Antibody binder design against ribosomal protein uL29

The target was large ribosomal subunit protein uL29 from Wolbachia sp. subsp. Drosophila simulans: MDIADIESRSSQELHEILVNLRKEFVNLVFQKKLGQCNNISRFSLIRKSIARILTTLNKRRREEKNA

The starting antibody Fv, numbered sequentially along its heavy (H:) and light (L:) chains, was: VH: DVQLKQSGPGLVQPSQSLSITCTVSGFSLTDYEIHWVRQSPGKGLEWLGVINYDGDTAYNAAFISRLTISKDNSKSQVFFKMNSLQANDTGIYYCGRPGFLGILAYWGQGTSVTVSS VL: DIQMTQTTSSLSASLGDRVTISCRASQDIGNWVNWYQQKPDGTVKLLIYYSNLLYSGVPSRFSGSGSGTDYSLTISNLEQEDIATYFCQQIYSDTWTFGGGTKLEIK

Here is the predicted structure of the unmutated complex.
């Protein structure tokens, strides 16, 4: 279910989400360094979401190379 | 492989407490938060609270005075306890783990709770 | 807590209409908005997540938009089965909150 939904997104959509998540991640890193991060699960959520997108995009790149 | 199994259904009398155990497998409670949500016929979905990977909790303000969420990482169990139940607390209570972009992709089977008057 | 406000509690429209339902957050929530449909029988379904991503199996006549504090759900070509109450939800903070709902009726 979770994998099926991410795989239904085009690579262009995933890249656009990735750009937004990376911007948010940078902002969270700065907030955490300043001791002002109040969202206990946000950092982990962003990291895991980025990792899932990159895994999917890498899988698609490998499949194209083999085609 | 990701599974969340909840303790069985309960009939609760008014003013008594509800206890649910969510036993997880396929992931570690040190890596993921667990959210609690209920579904009632008149109100739809209500978020109740969360316990984070490091044990910190956050609760819906309407429930904070009577709800406690705790866990035992070594037993892979999350514990939900809500006091002072009333008839409008009747519903189905779920534990869940987030998936892609934080949506609850992995749900327990639900615990049906009936509060008789 | 982050408040999610749906100022329109009830909305009437005709079949085939394009309907827009609004939701405002009390602070910037970075597109972390979900939209749910609750049918009169109480059934609840996720429609849209992350502001504009259509959940699997949801008809393409549903779409989401917005940024910052202002978000909306659009239903194009309204059908009879779309009679329901629609809720926005934020998951930006650990303390998730829902809007009060917008009930959609067909004239």

All structures and changes in binding were predicted by a computer model, and none was measured.

Round 1. H:F100V/H:L101F/L:W32H left predicted binding about level with the starting design, which remained the current lead. In CDR-H3, H:Phe100 had packed against target Ile6 and Ile53, and H:Leu101 against Ile17 and Leu21. As the pose shifted, H:Val100 kept Ile6 while H:Phe101 covered Ile6, Ile17 and Ile53, so the relocated ring may have compensated. In CDR-L1, L:Trp32 had lain against target Leu21, Glu24, Arg42 and Leu45, whereas the smaller histidine met Asn20, Lys23 and Glu24.

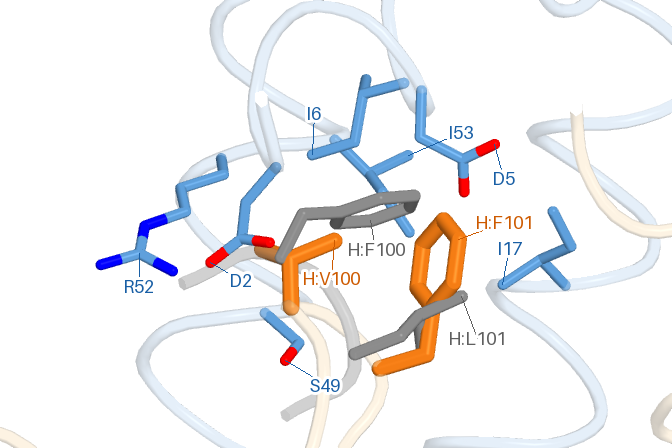
H:F100V and H:L101F near target Ile6, Ile17 and Ile53, with old side chains gray, new ones orange and target residues blue. Here and below, any dashes link polar atoms that lie close in one sampled model; the discussion ignores those that don't recur across predictions.

Round 2. H:E33D/L:N31Y/L:D94N outperformed the starting design in silico and became the current lead. H:Glu33 and L:Asn31 had made no steady contact, but H:Asp33 hydrogen-bonded to target Ser41 and L:Tyr31 grazed Asn20. In CDR-L3, L:Asn94 preserved the aspartate's hydrogen bond to Ser41. H:Asn52 also bonded to that serine, and H:Tyr53 and H:Asp54 settled against target Ile40. A closer fit around this helix may have helped, though no single replacement could be credited.

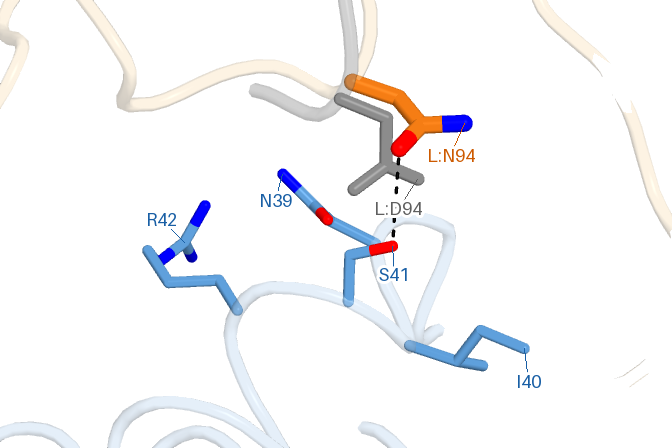
L:D94N beside target Asn39, Ile40, Ser41 and Arg42.

Round 3. H:Y106H made little difference to the modelled interaction and was not kept. The CDR-H3 tyrosine had rested against target Asp2, which the histidine only brushed. That packing apparently contributed little.

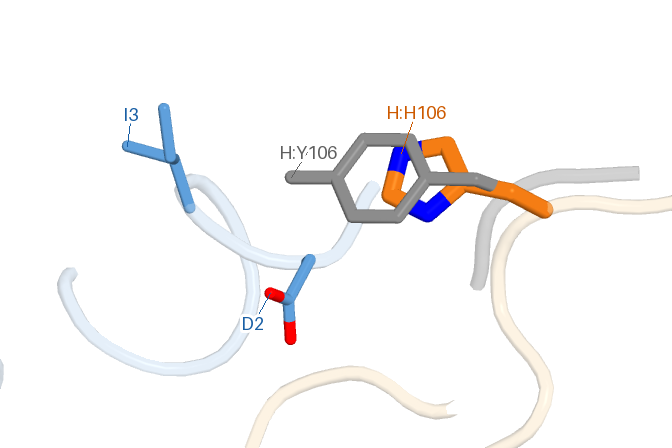
H:Y106H near target Asp2 and Ile3.

Round 4. H:F100P/L:S56Y/L:Y92D was predicted to bind far worse and was rejected. In the current lead, H:Phe100, L:Ser56 and L:Tyr92 all made backbone hydrogen bonds, to target Asp2, to Asp5, and to Asn39 and Arg42, respectively. Proline lacks a backbone NH, tyrosine is much bulkier than serine, and aspartate offers no ring to lay against Arg42. Any of these could have mattered, but the variant had no reliable pose to examine.

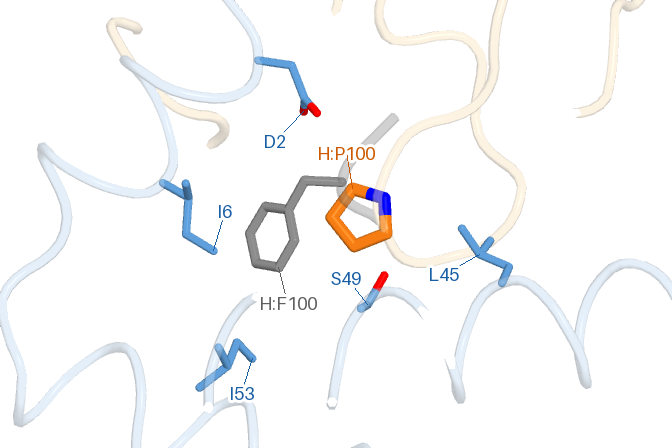
H:F100P overlaid on the earlier design's pose, near target Asp2, Ile6 and Ile53.

Round 5. With L:L54Q, predicted binding was essentially unchanged, and the current lead stood. Leucine and glutamine both hydrogen-bonded to target Arg9 through the CDR-L2 backbone, which probably explained why the side chain mattered so little.

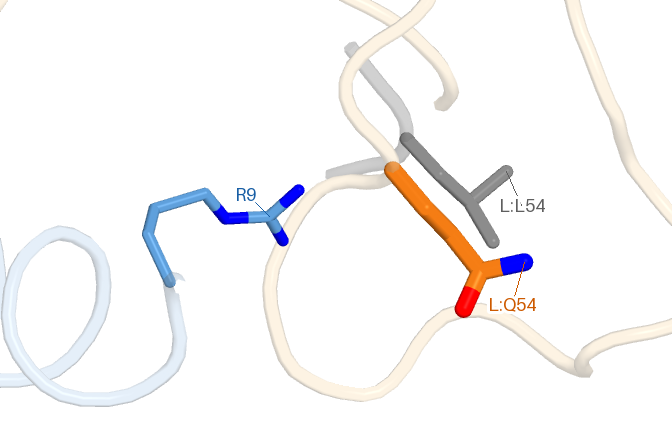
L:L54Q beside target Arg9.

Round 6. H:Y53R/H:G99Y/L:Y31H/L:Y55F greatly underperformed the current lead in silico and was dropped. H:Tyr53 had packed against target Ile40 and Ser44, and L:Tyr55 against Asp5, while H:Gly99 lay just within reach of Asp2 and Leu45, and L:Tyr31 of Asn20. A ring in place of glycine might have crowded CDR-H3, and arginine might have been repelled by nearby target Lys48. Without a dependable pose, both ideas remained conjecture.

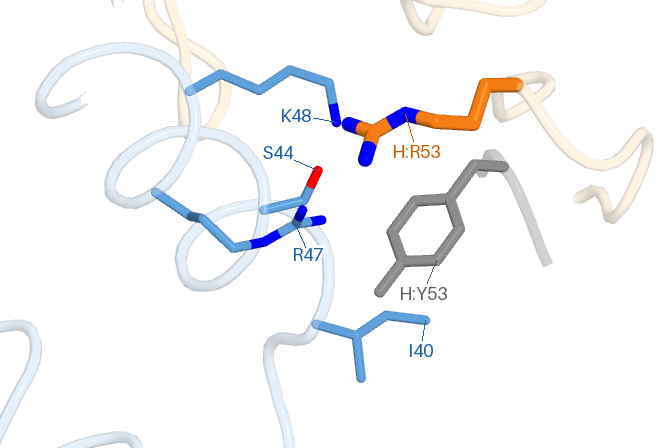
H:Y53R overlaid on the earlier design's pose, near target Ile40, Ser44, Arg47 and Lys48.

Round 7. H:Y53E was expected neither to help nor to hurt, and it was set aside. The CDR-H2 tyrosine had packed against target Ile40 and Ser44 and bonded to the Ile40 backbone. Glutamate instead formed a hydrogen bond to Ser44 and a salt bridge to Lys48. The charge suited this basic stretch, but the gain seemed to be offset by losses, including those of H:Asn52 with Ser41, H:Asp54 with Ile40 and L:Tyr50 with Leu21.

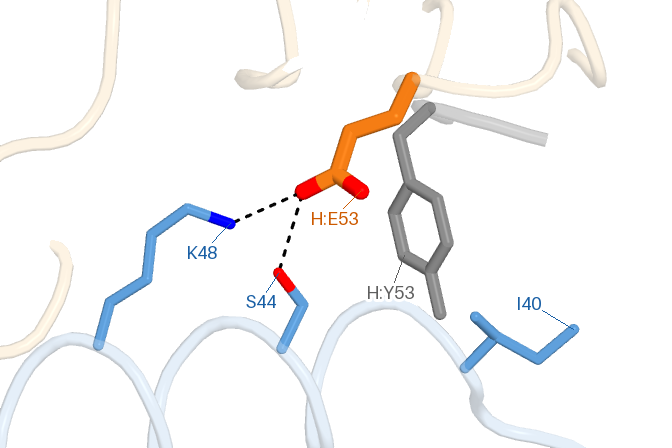
H:Y53E among target Ile40, Ser44 and Lys48.

Round 8. The modelled interaction grew stronger with L:I29V/L:V33L/L:Y55R/L:T95V, which became the current lead. In CDR-L2, L:Tyr55 had packed against target Asp5, and arginine turned this into a salt bridge, although L:Tyr49 and the L:Ser56 side chain lost their hydrogen bonds to that aspartate. The other replaced positions had no steady target contact before or after. Charge pairing was a plausible contributor, but so was an indirect adjustment of the light-chain loops.

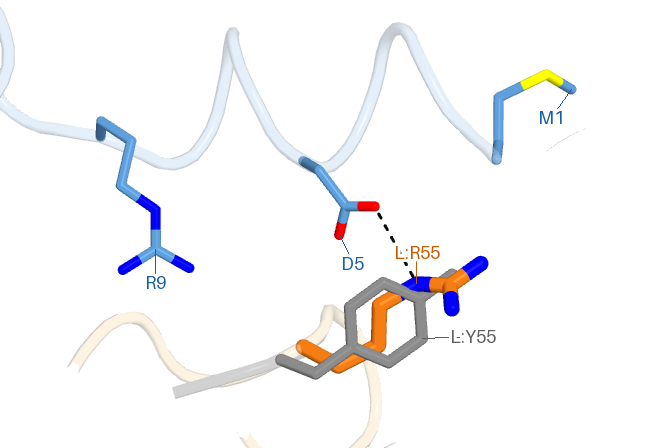
L:Y55R near target Met1, Asp5 and Arg9.

Round 9. H:Y53W/H:D54P/H:D56G/L:S93R was predicted to weaken binding severely and was discarded. H:Tyr53 and H:Asp54 had both leaned on target Ile40, H:Asp56 had made no steady contact, and L:Ser93 had skimmed Asn39. Proline and glycine could have reshaped CDR-H2, and the net gain in positive charge may have been unwelcome near the target's basic helix. The model found no convincing placement, so the cause stayed open.

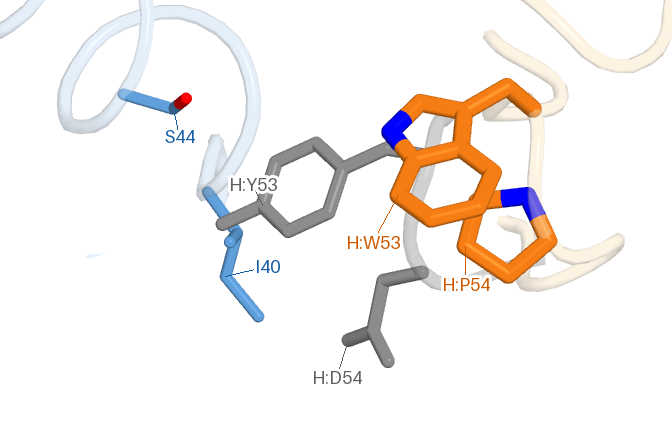
H:Y53W and H:D54P beside target Ile40 and Ser44.

Round 10. H:I103P was predicted to bind better and was carried forward as the current lead. The isoleucine had only grazed target Asp5, and the proline made no steady contact at all. Elsewhere, H:Arg97 gained a salt bridge to Asp2, H:Phe100 reached Leu14, and L:Tyr31 hydrogen-bonded to Asn20. Meanwhile, H:Asp31 and H:Tyr32 let go of Lys48, and H:Asp33 of Ser41. Because proline restricts the backbone, it may have held CDR-H3 in a shape that better fitted the target's hydrophobic face.

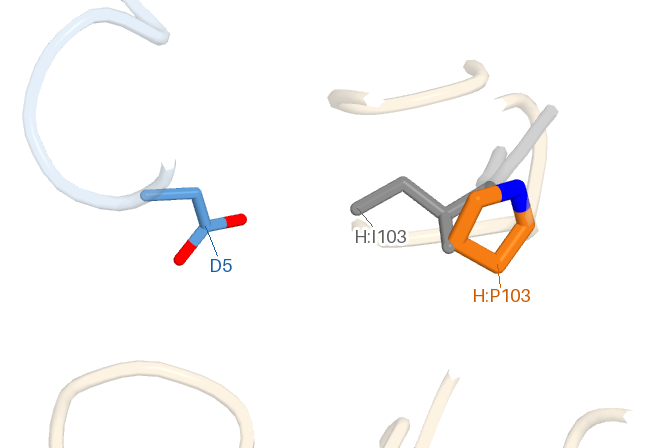
H:I103P near target Asp5.

Round 11. The modelled interaction became much weaker with H:Y106S/L:Y49R/L:S56A, and the current lead was retained. H:Ser106 lost the tyrosine's faint contact with target Met1 and Asp2. At framework position L:49, arginine replaced a glancing contact with a salt bridge to Asp5, while L:Ala56 kept its backbone bond to that residue and packed against it. However, H:Phe100 lost Leu14, H:Leu101 lost Ile17 and L:Tyr31 lost its bond to Asn20. An extra charge pair evidently did not guarantee a better interface.

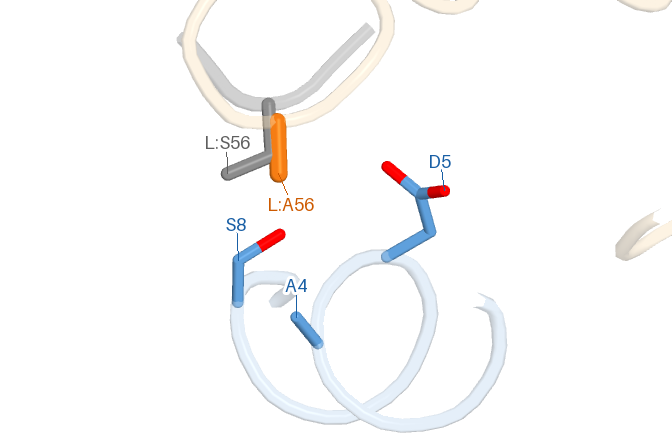
L:S56A near target Ala4, Asp5 and Ser8.

Round 12. L:Y31H/L:Y49F/L:Y50L/L:S56N was expected to hurt binding badly and went no further. L:Tyr31 had engaged target Asn20, and L:Tyr50 had covered Ile17 and Leu21, but neither smaller replacement kept a steady contact. L:Phe49 remained marginal, and L:Asn56 preserved the backbone bond to Asp5. L:Trp32 also lost its Glu24 hydrogen bond and its packing on Leu45, and H:Phe100 lost Leu14. Thinner aromatic coverage of the target's helices was a likely, though unisolated, cause.

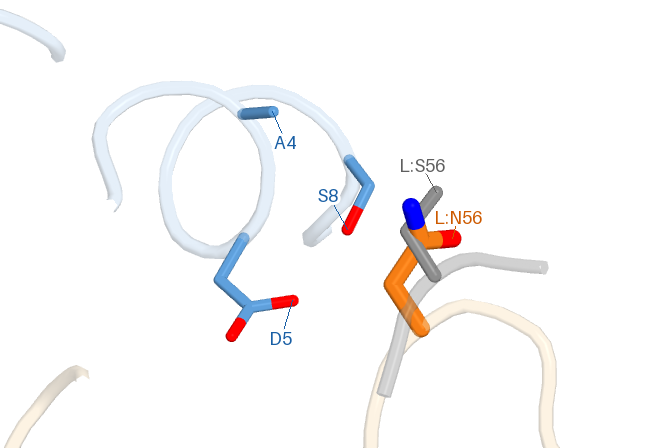
L:S56N near target Ala4, Asp5 and Ser8.

Round 13. H:Y32F/L:R55I/L:S56P performed about as well as the current lead in silico and did not replace it. H:Phe32 packed against target Met1, where the tyrosine had only brushed Asp2 and Arg52. L:Ile55 gave up the Asp5 salt bridge, and L:Pro56 exchanged a backbone bond to Asp5 for packing. H:Phe100 lost Leu14, and L:Leu53 took over Ile17 from H:Leu101. New hydrogen bonds from L:Tyr49 to Asp5 and Arg9 may have made up the difference.

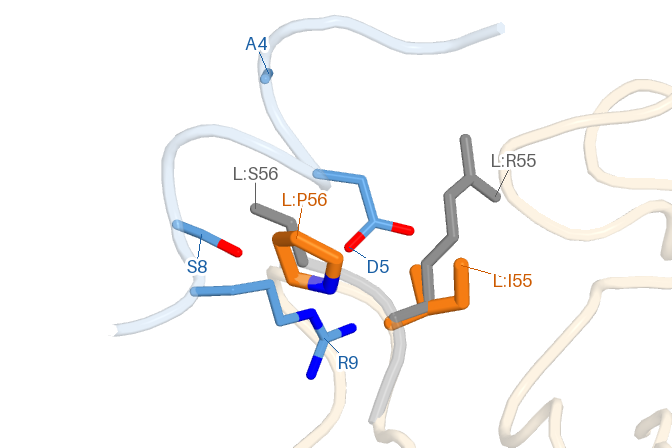
L:S56P and L:R55I near target Ala4, Asp5, Ser8 and Arg9.

Round 14. L:Y31K had no clear effect on predicted binding and was not adopted. The tyrosine had both packed against and hydrogen-bonded to target Asn20, which lysine hardly reached. At Asp5, the L:Arg55 salt bridge gave way to a hydrogen bond from L:Tyr49. Neither the ring at Asn20 nor that salt bridge therefore appeared indispensable.

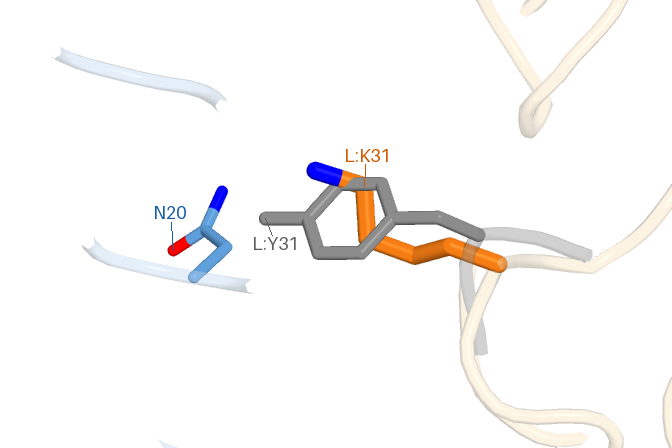
L:Y31K beside target Asn20.

Round 15. H:F100L/L:Y50Q/L:Y92R fell far short of the current lead in silico and was rejected. H:Phe100 had covered target Ile6, Leu14 and Ile53, L:Tyr50 had covered Ile17 and Leu21, and L:Tyr92 had lain against Arg42. Removing these rings together probably sacrificed much packing, and the new arginine risked repulsion from Arg42. No trustworthy pose emerged to separate these effects.

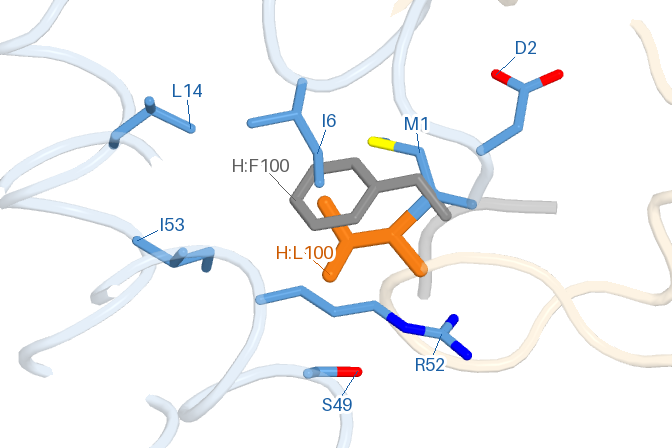
H:F100L overlaid on the earlier design's pose, near target Asp2, Ile6, Leu14 and Ile53.

Round 16. L:W32N was predicted to weaken binding and was not kept. The tryptophan had spanned target Leu21, Glu24, Arg42, Leu45 and Ile46 while hydrogen-bonding to Glu24. Asparagine offered only a hydrogen bond to Arg42, and L:Tyr92 lost its backbone bond to that residue. The broad indole surface seemed valuable in this pose, although histidine had been tolerated in round 1 alongside CDR-H3 replacements and a shifted pose.

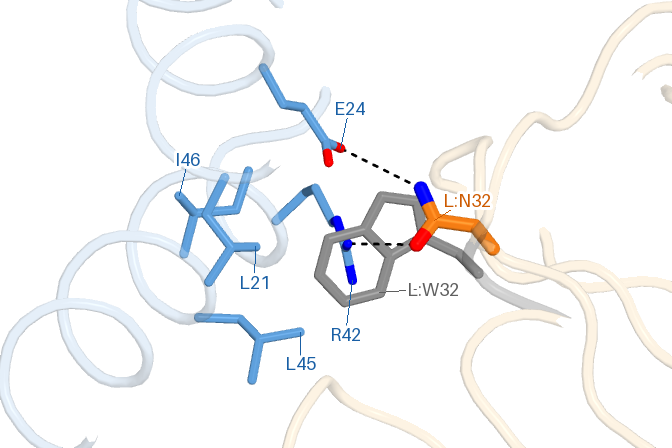
L:W32N among target Leu21, Glu24, Arg42, Leu45 and Ile46.

The best design overall came from round 10 and carried H:E33D/H:I103P/L:I29V/L:N31Y/L:V33L/L:Y55R/L:D94N/L:T95V. It was predicted to bind far better than the starting design, with moderate confidence in the modelled interface.

Its sequence was: VH: DVQLKQSGPGLVQPSQSLSITCTVSGFSLTDYDIHWVRQSPGKGLEWLGVINYDGDTAYNAAFISRLTISKDNSKSQVFFKMNSLQANDTGIYYCGRPGFLGPLAYWGQGTSVTVSS VL: DIQMTQTTSSLSASLGDRVTISCRASQDVGYWLNWYQQKPDGTVKLLIYYSNLLRSGVPSRFSGSGSGTDYSLTISNLEQEDIATYFCQQIYSNVWTFGGGTKLEIK

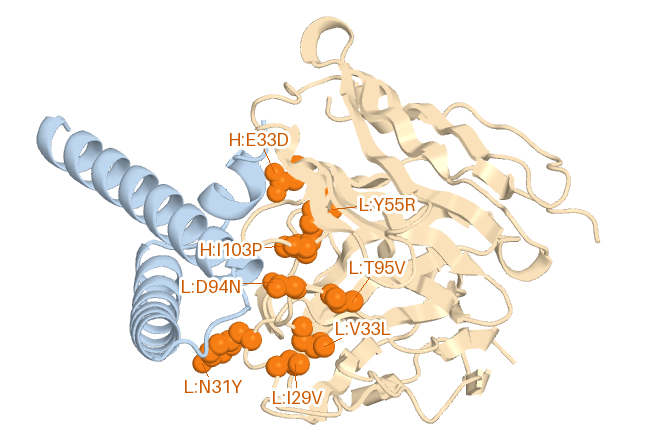
The final complex, with the target pale blue, the binder pale orange and side chains that differ from the start as orange spheres.

The predictions favored a binder that covered the target's hydrophobic helical surface with large nonpolar or aromatic side chains. H:Phe100 served Ile6, Leu14 and Ile53, H:Leu101 and L:Tyr50 served Ile17 and Leu21, and L:Trp32 reached from Leu21 and Glu24 to Leu45 and Ile46. Proline at H:103 helped without steadily touching the target. Around this core, L:Tyr92 lay against target Arg42, polar L:Asn94 bonded to Ser41, and H:Arg97 and L:Arg55 paired with Asp2 and Asp5, although Asp5 also accepted neutral partners. Positions H:53, H:106, L:31 and L:54 each tolerated a single replacement without benefit. The predictions argued against a small polar residue at L:32 and, less certainly, against stripping several aromatic contacts at once, placing charge at L:92, or gaining a salt bridge at the expense of hydrophobic packing.